User: The target is the flagellar protein FliT from a Clostridiaceae bacterium, a chaperone in flagellar assembly, and the chain shown may be one domain of it. The binder is a nanobody. Both are numbered sequentially along the chains given here.
Target: MDIDTITKKVEELFALTKKISDSLDEEETDIDGIETLVANRQAIIDEFVVHNVKFDTSLQEELKKIYEMDKENERKIKLILELYAKSVRNAANAKKQISYYPKATNQEGLFIDEKS
Starting nanobody: QVQLQESGGGLVQAGGSLRLSCVASGRTSGLNFHVWFRQAPGKERKFVAAIRDEDDAFAESVKGRFTISRDNAKNTVHLQMNSLKPEDTAVYYCHSLDDDTGERYWGKGTQVTVSS

A model of the two together, with the target as the first chain:
């Protein structure tokens, strides 16, 4: 992949990750919308892995921001979906989508690992 | 019945700090899941932070500035708010879920106003 295409896809990955974060901050979370966003994120990550993409320092810094936001999204999803699972009628899908949510480990092969 | 009482709100300058407390009273034995929401005028309530056992999660807009903790002996949850911004101005609500009954409880809210 060329650098311009890689840069655009990193920007797209950030935007998708931010949309998930914002959706999780709503009082009522759109679970089906999050599933779509997660699938779109995974498609980009898979493309980077398949092409064994190398990231320069600027892109590595951006990917680290995306990784940290996604780790927080994962924590929010676990807690918020547990909150909804006890009382929300549409919660039948909530437990399934928690196990489907791509773990931050899918991104770890893309990033320089943190020391501590 | 359970009653939730928030305290610690007020007026503070941008860059300042506040510590909110939520004290639960009544039949509190099943209250293990605690959430802070906030509501700006004319807006829907939005998630701020949650804690269950030792797991916590934060809205992206407050991550790194706010922390959440609980004192189980006193049935109290704290929200430490640092580096406050005018956009943090809202009524802050404590929300708790009883794991045993599935009942949900809301406090009356405490006003936080951050001036420039």
């Amino acid at each position: 992949m060329d650098i311009d295409t890689i840069t655009k896809k990193v920007e797209e990955l950030f935007a998708l990750t931010k949309k998930i974060s914002d959706s999780l901050d709503e009082e009522e979370t759109d679970i089906d919308g999050i599933e779509t966003l997660v699938a779109n994120r995974q498609a980009i990550i898979d493309e980077f892995v398949v092409h064994n993409v190398k990231f320069d320092t600027s892109l590595q810094e951006e990917l680290k921001k995306i990784y940290e936001m996604d780790k927080e999204n994962e924590r929010k999803i676990k807690l918020i979906l547990e909150l909804y699972a006890k009382s929300v009628r549409n919660a039948a899908n909530a437990k399934k989508q928690i196990s489907y949510y791509p773990k931050a480990t899918n991104q770890e092969g893309l990033f320089i690992d943190e020391k501590s | 019945q359970v009653q939730l009482q928030e305290s610690g709100g007020g007026l503070v300058q941008a860059g300042g700090s506040l510590r909110l407390s939520c004290v639960a009273s009544g039949r509190t034995s099943g209250l293990n899941f605690h959430v802070w929401f906030r509501q700006a005028p004319g807006k829907e309530r939005k998630f701020v932070a949650a804690i269950r056992d030792e797991d916590d999660a934060f809205a992206e807009s407050v991550k790194g500035r706010f922390t959440i903790s609980r004192d189980n002996a006193k049935n109290t949850v704290h929200l430490q708010m640092n580096s406050l911004k005018p956009e943090d101005t809202a009524v802050y609500y404590c929300h708790s879920l009883d794991d045993d009954t599935g009942e949900r409880y809301w406090g009356k809210g405490t006003q936080v106003t951050v001036s420039s």
Where does the nanobody sit?

Expert: It sits on a helical surface. Leu79, Ile80, Leu83 and Tyr84 of the target form a greasy strip, with acidic residues (Asp25, Glu26, Glu27, Glu72) and basic ones (Arg75, Lys76, Lys78) around it. The nanobody covers this with its three CDR loops and part of its framework. All structures and binding effects discussed here are computed; none are measured.

User: The first round changes phenylalanine 33 to tryptophan in CDR1 and arginine 52 to leucine in CDR2. What happens?

Expert: In the parent, Phe33 packs against the target's Leu79, Glu82 and Leu83, while Arg52 forms a salt bridge with Glu82. The pair is predicted to diminish binding, so the parent stays. The model finds no reliable placement for either new side chain. Leucine cannot replace arginine's charge, which may contribute, but the two effects can't be separated.

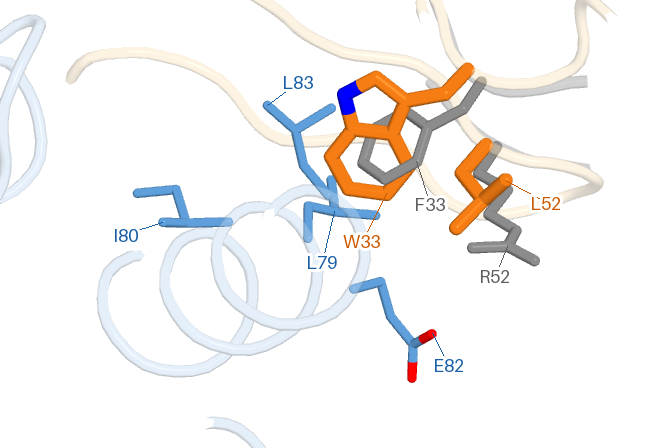
Phenylalanine 33 to tryptophan and arginine 52 to leucine, with the old side chains in gray, the new ones in orange and the target's Leu79, Ile80, Glu82 and Leu83 in blue. The close-ups each come from a single predicted structure, whose polar contacts are dashed; some don't hold up in repeat predictions, and the text doesn't count them.

User: Next, in CDR2, aspartate 56 to glutamate and alanine 59 to lysine?

Expert: Asp56 only grazes the target's Arg75 and Leu79, and Ala59 only grazes Asp25 and Lys76. Together the mutations are predicted to boost binding strongly, and the double mutant becomes the parent. Glu56 touches the target as lightly as before, but Lys59 now packs against Asp25 and forms a salt bridge with it. That new charge pair is a likely contributor, though neither mutation is tested alone. Elsewhere, Phe33 gains Ile80, and Arg52 loses its salt bridge with Glu82.

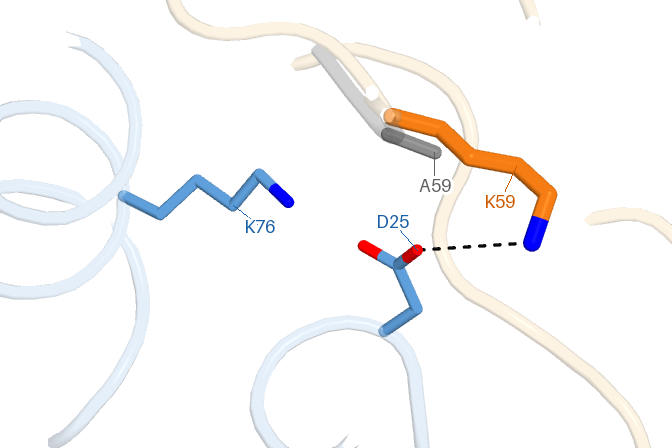
Alanine 59 to lysine, beside the target's Asp25 and Lys76.

User: On that parent, phenylalanine 33 to tyrosine with aspartate 55 to glycine?

Expert: Phe33 now packs on the target's Leu79, Ile80 and Leu83. Asp55, in CDR2, forms a salt bridge with Lys78 and packs on Leu79. The combination is predicted to diminish binding strongly, and the parent is kept. Neither new residue is placed with confidence. Glycine has no side chain to pair with Lys78, a plausible part of the loss, but tyrosine's share is unclear from this round.

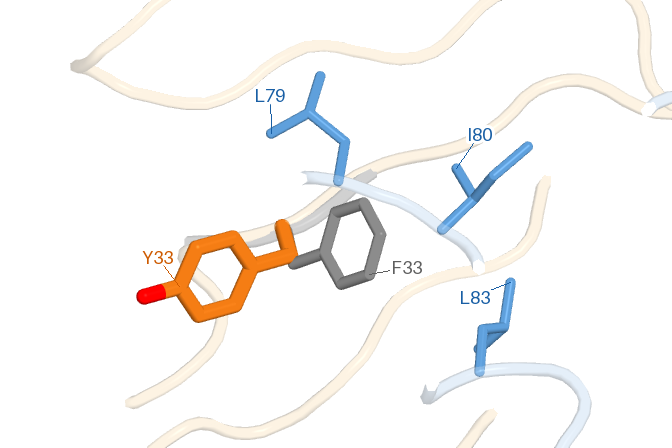
Phenylalanine 33 to tyrosine, laid onto the earlier design's pose, near the target's Leu79, Ile80 and Leu83.

User: And phenylalanine 33 to tyrosine by itself?

Expert: This adds one hydroxyl to a ring that packs on Leu79, Ile80 and Leu83. Even alone, it is predicted to diminish binding strongly, so the parent stands. Tyr33 keeps only Leu83, and nearby binder residues shift: Phe37 and His95 both lose their packing on Leu83. The likely reason is that a polar group fits poorly among the target's nonpolar side chains.

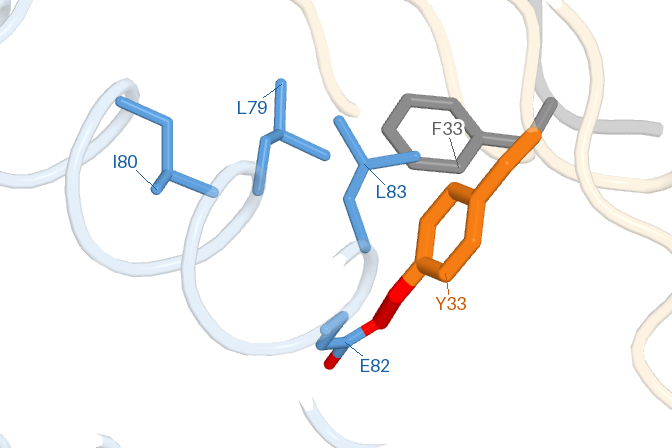
Phenylalanine 33 to tyrosine, with the target's Leu79, Ile80, Glu82 and Leu83.

User: What about aspartate 55 to tryptophan together with glutamate 56 to valine?

Expert: Asp55 holds the salt bridge with the target's Lys78, while Glu56 grazes Arg75 and Leu79. Binding is predicted to diminish strongly, and the parent is unchanged. The modelled pose is not reliable at either position. Both mutations remove a negative charge near basic target residues, which probably hurts, though the round can't say which matters more.

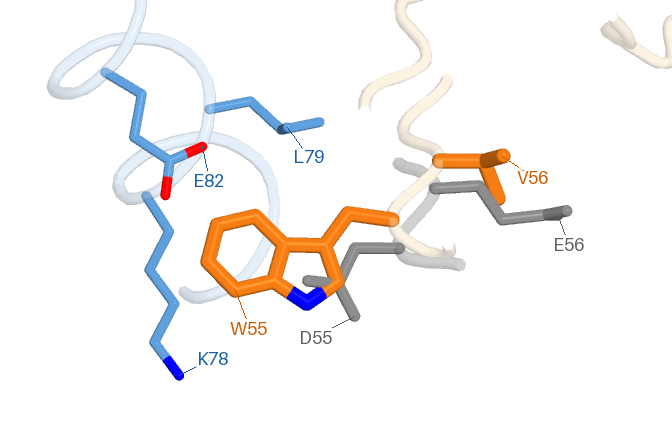
Aspartate 55 to tryptophan and glutamate 56 to valine, near the target's Lys78, Leu79 and Glu82.

User: Then alanine 57 to serine and phenylalanine 58 to asparagine, also in CDR2?

Expert: Ala57 packs on the target's Arg75 and Lys76, and the backbone of Phe58 hydrogen-bonds to Glu72. This pair, too, is predicted to diminish binding strongly; the parent remains. Neither replacement has a dependable pose, so the contacts offer no clear explanation, and the blame can't be divided.

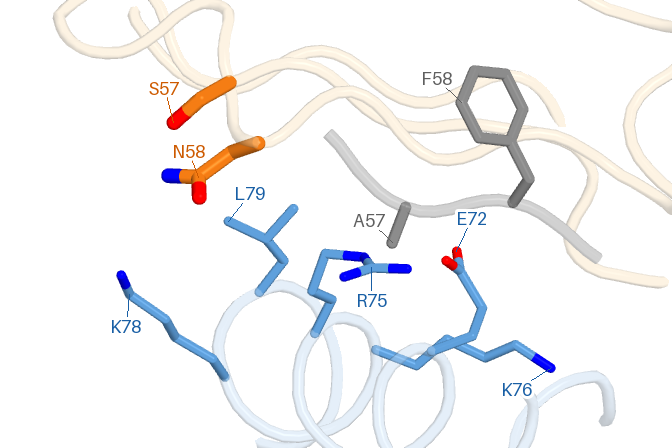
Alanine 57 to serine and phenylalanine 58 to asparagine, laid onto the earlier design's pose, near the target's Glu72, Arg75, Lys76, Lys78 and Leu79.

User: Phenylalanine 33 to leucine, with glutamate 54 to aspartate?

Expert: Phe33 packs on Leu79, Ile80 and Leu83; Glu54, in CDR2, has no steady contact with the target. The two mutations are predicted to boost binding, and they join the parent. Oddly, Leu33 merely grazes Leu79, and Asp54 still has no steady contact. The contacts therefore don't explain the gain, and it can't be assigned to one mutation. Leucine does at least keep position 33 nonpolar.

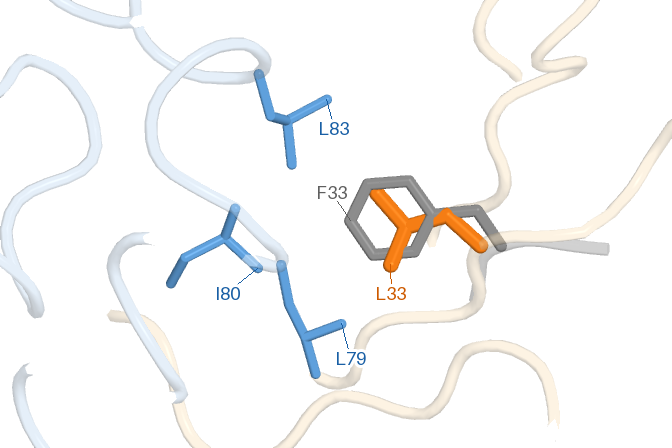
Phenylalanine 33 to leucine, with the target's Leu79, Ile80 and Leu83.

User: Now aspartate 55 to glutamate and glutamate 56 to aspartate, a swap of acids?

Expert: Asp55 still pairs with the target's Lys78 and packs on Leu79, and Glu56 still grazes Arg75 and Leu79. The swap is predicted to leave binding about level, so the parent is retained. Glu55 keeps both the salt bridge and the packing, and the backbone of Asp56 gains a hydrogen bond to Arg75. Keeping a negative charge at each position probably accounts for the tolerance.

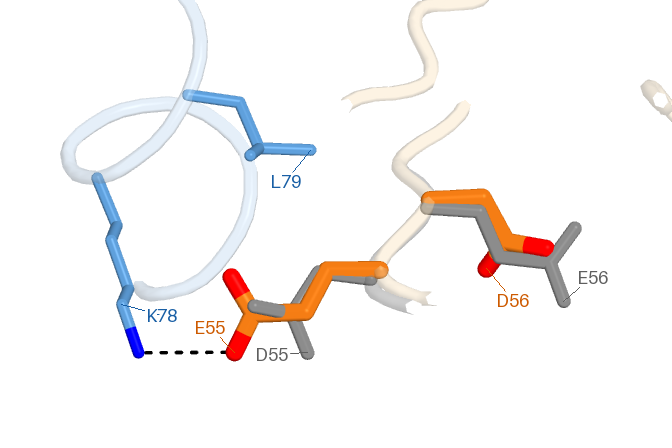
Aspartate 55 to glutamate and glutamate 56 to aspartate, near the target's Lys78 and Leu79.

User: Leucine 33 to histidine?

Expert: Leu33 has only its light touch on the target's Leu79 to lose. Even so, the mutation is predicted to diminish binding, and the parent stays. His33 actually gains contacts: its side chain hydrogen-bonds to the backbone of Leu79 and packs on Leu79 and Leu83. As with tyrosine, a polar side chain may simply suit this greasy patch badly, whatever contacts it makes.

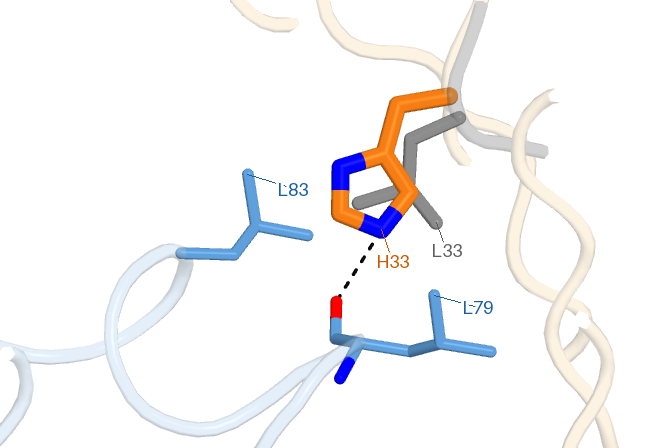
Leucine 33 to histidine, with the target's Leu79 and Leu83.

User: Leucine 33 back to phenylalanine, plus aspartate 55 to asparagine?

Expert: Here the light touch of Leu33 and the Asp55 salt bridge with Lys78 are both at stake. Binding is predicted to diminish strongly; the parent holds. Phe33 recovers its packing on Leu79, Ile80 and Leu83, but Asn55 just grazes Leu79. Asparagine is neutral, so the lost pairing with Lys78 is a likely cause, though phenylalanine may share in it.

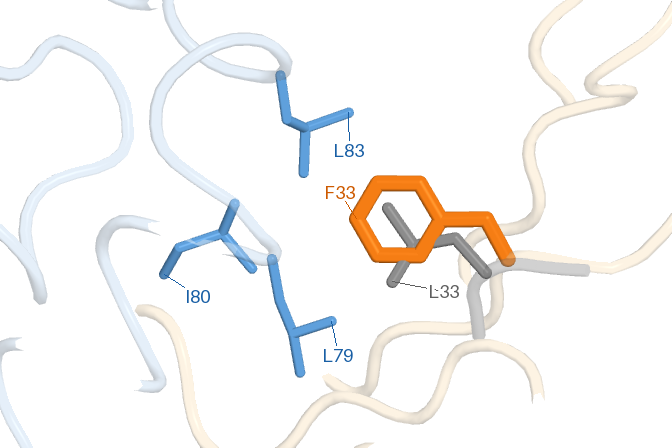
Leucine 33 to phenylalanine, with the target's Leu79, Ile80 and Leu83.

User: Glutamate 56 to tryptophan, alone?

Expert: Glu56 makes only glancing contact with the target's Arg75 and Leu79. Nevertheless, tryptophan is predicted to diminish binding strongly, and the parent is kept. Trp56 grazes the same two residues, and Arg52 gains packing on Glu82, so the contacts don't explain the drop. Losing a negative charge near Arg75 may matter.

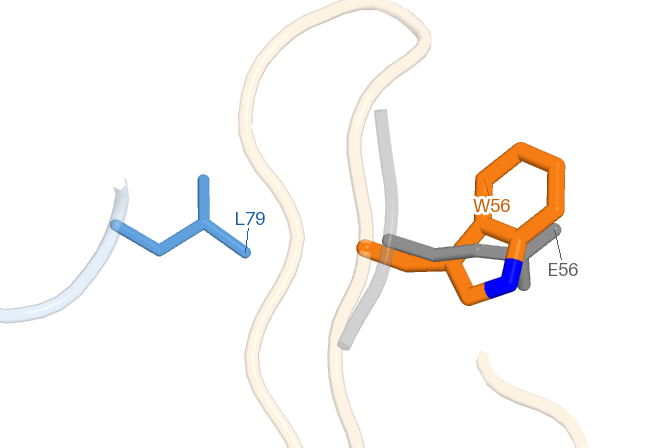
Glutamate 56 to tryptophan, near the target's Leu79.

User: Glutamate 56 to methionine with alanine 57 to glutamine?

Expert: Glu56 grazes Arg75 and Leu79, and Ala57 packs on Arg75 and Lys76. The pair is predicted to diminish binding strongly, leaving the parent as it was. No trustworthy pose emerges for either residue. Methionine again removes the acid, and glutamine is much bulkier than alanine; either could be responsible.

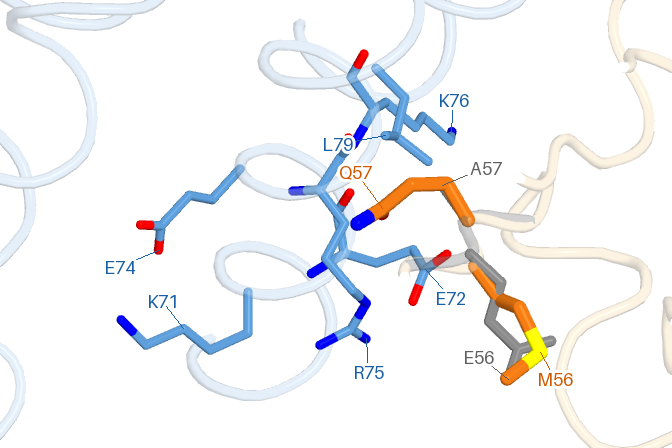
Alanine 57 to glutamine and glutamate 56 to methionine, laid onto the earlier design's pose, near the target's Lys71, Glu72, Glu74, Arg75, Lys76 and Leu79.

User: Alanine 50 to proline, at the start of CDR2?

Expert: Ala50 lightly touches the target's Leu79 and Ile80. Proline is predicted to diminish binding strongly, so the parent is not replaced. The model can't place it reliably. Proline restricts the backbone, which may disturb the loop, but that is only an inference.

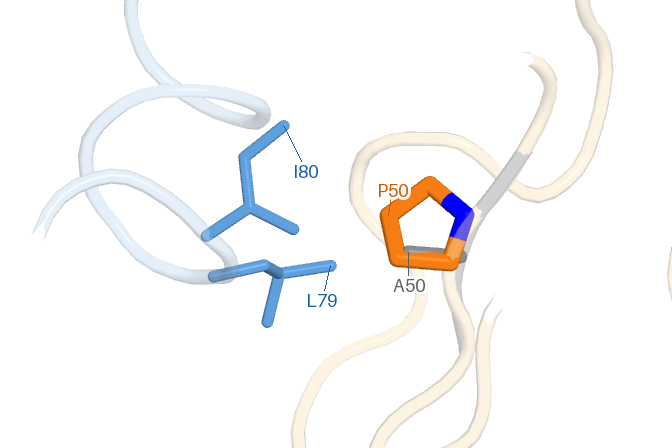
Alanine 50 to proline, laid onto the earlier design's pose, near the target's Leu79 and Ile80.

User: Leucine 33 to phenylalanine and lysine 59 to alanine?

Expert: Leu33 grazes Leu79, while Lys59 packs on the target's Asp25 and holds a salt bridge with it. Once more, binding is predicted to diminish strongly, and the parent survives. Phe33 packs on Leu79, Glu82 and Leu83, yet Ala59 only brushes Asp25. Asp55 also ends up near Glu82, a like charge. Loss of the Asp25 salt bridge is a reasonable suspect, but not an isolated one.

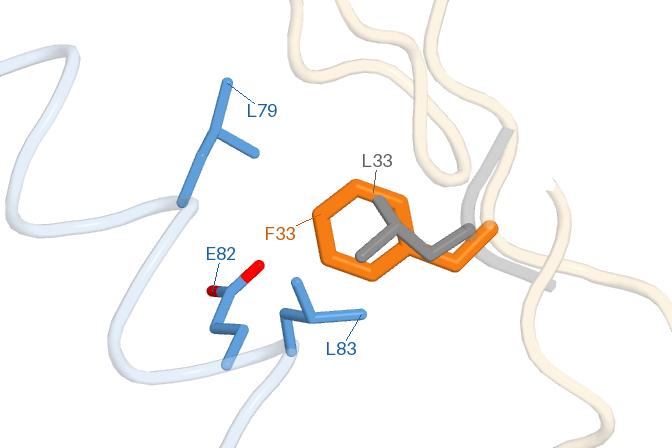
Leucine 33 to phenylalanine, with the old binder laid onto the new pose, near the target's Leu79, Glu82 and Leu83.

User: Aspartate 55 to asparagine with phenylalanine 58 to tryptophan?

Expert: Asp55 pairs with Lys78, and the Phe58 backbone bonds to Glu72. The double mutant is predicted to diminish binding strongly and is not carried forward. Its pose is uncertain at both positions. Asparagine's missing charge fits the result; tryptophan's part remains unknown.

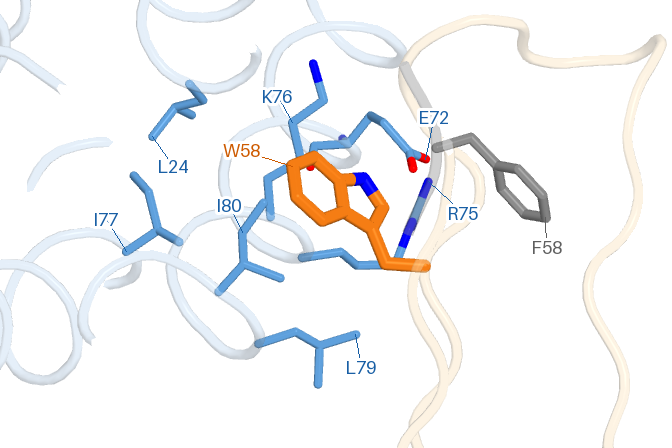
Phenylalanine 58 to tryptophan, laid onto the earlier design's pose, near the target's Leu24, Glu72, Arg75, Lys76, Ile77, Leu79 and Ile80.

User: Lysine 59 to arginine?

Expert: Lys59 packs on Asp25 and pairs with its charge. Arginine is predicted to make almost no difference to binding, so the parent stays. Arg59 keeps both the packing and the salt bridge, and Leu33 packs more firmly on Leu79. The retained positive charge is the probable reason.

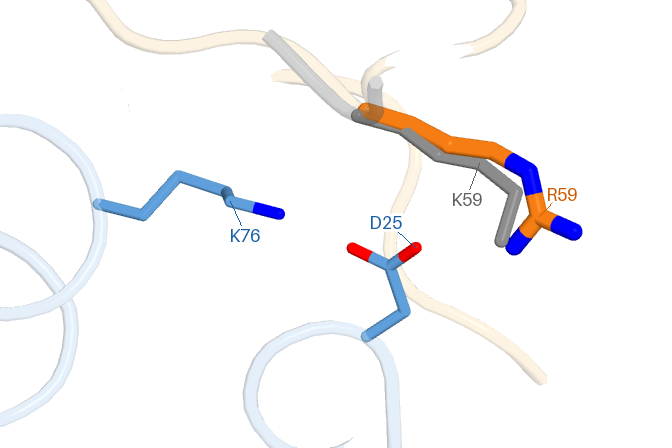
Lysine 59 to arginine, with the target's Asp25 and Lys76.

User: Phenylalanine 58 to tyrosine and lysine 59 to alanine?

Expert: The Phe58 backbone bonds to the target's Glu72, and Lys59 has its salt bridge with Asp25. Together these mutations are predicted to diminish binding, and the parent is retained. Tyr58 preserves the backbone bond, whereas Ala59 only skims Asp25 and Lys76. The lost charge pair is the likelier culprit, though tyrosine isn't cleared.

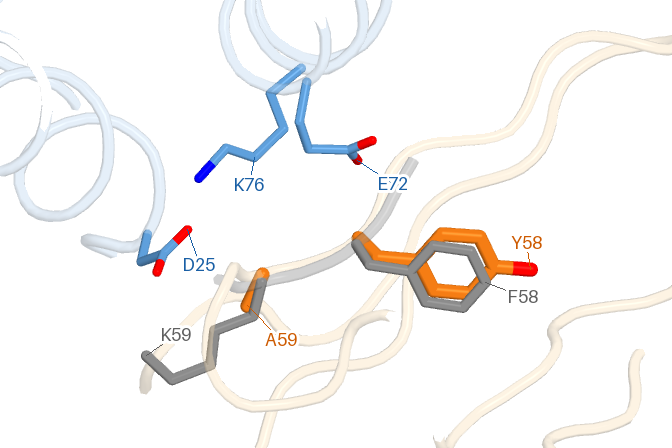
Phenylalanine 58 to tyrosine and lysine 59 to alanine, near the target's Asp25, Glu72 and Lys76.

User: Arginine 52 to methionine?

Expert: In this parent, Arg52 only grazes the target's Lys78 and Leu79. The mutation is predicted to leave binding much the same, and the parent remains. Met52 packs on Leu79 and Glu82, while Phe47 loses its packing on Ile80. Arg52 has no salt bridge here, so its charge probably contributes little.

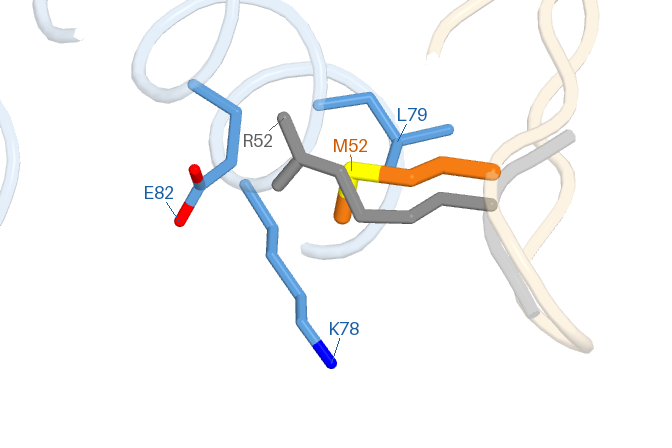
Arginine 52 to methionine, with the target's Lys78, Leu79 and Glu82.

User: Arginine 104 to lysine, in CDR3?

Expert: The Arg104 side chain hydrogen-bonds to the backbone of the target's Leu83 and packs on that residue. Lysine is predicted to boost binding, and this version becomes the parent. Lys104 makes the same contacts, so they don't account for the gain. What can be said is that the positive charge is kept.

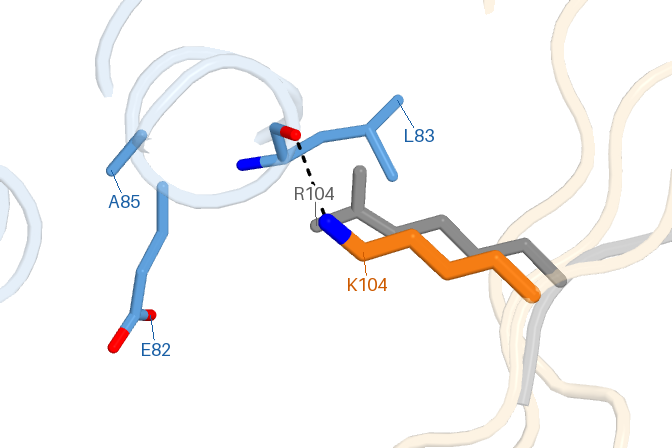
Arginine 104 to lysine, near the target's Glu82, Leu83 and Ala85.

User: Which design ends up best?

Expert: The last parent does, carrying Leu33, Asp54, Glu56, Lys59 and Lys104. It is predicted to bind far more strongly than the starting nanobody.
Final nanobody: QVQLQESGGGLVQAGGSLRLSCVASGRTSGLNLHVWFRQAPGKERKFVAAIRDDDEAFKESVKGRFTISRDNAKNTVHLQMNSLKPEDTAVYYCHSLDDDTGEKYWGKGTQVTVSS

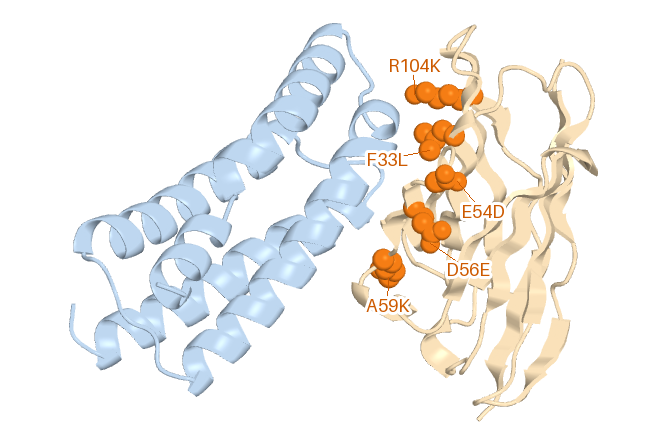
The whole final complex, with the target in pale blue, the binder in pale orange and the side chains that differ from the start as orange spheres.

User: So what does this target want from a binder?

Expert: The predictions favor matching its charges around a nonpolar center. At position 33, facing Leu79, they favor leucine and count against tyrosine and histidine; phenylalanine returns only alongside other mutations, so its own effect is unsettled. Position 55 wants an acid for Lys78: glutamate is tolerated, while every uncharged replacement falls in a losing pair. Position 56 also favors an acid near Arg75, and tryptophan alone is costly there.

Position 59 wants a positive charge for Asp25, from lysine or arginine; alanine loses in both pairs that include it. Position 104 favors lysine over arginine at Leu83, for reasons the contacts don't show. Position 52 is forgiving once its salt bridge is gone. Proline at 50 is best avoided, and changes at 57 and 58 call for caution, since they lose in every combination tried but never stand alone.

The framework helps too. In the final model, Arg45 pairs with Glu27, Lys46 with Glu26 and Lys63 with Glu72, while the Phe47 backbone bonds to that of Asp25. None of these is mutated here, so keeping them is a sensible default rather than a tested rule.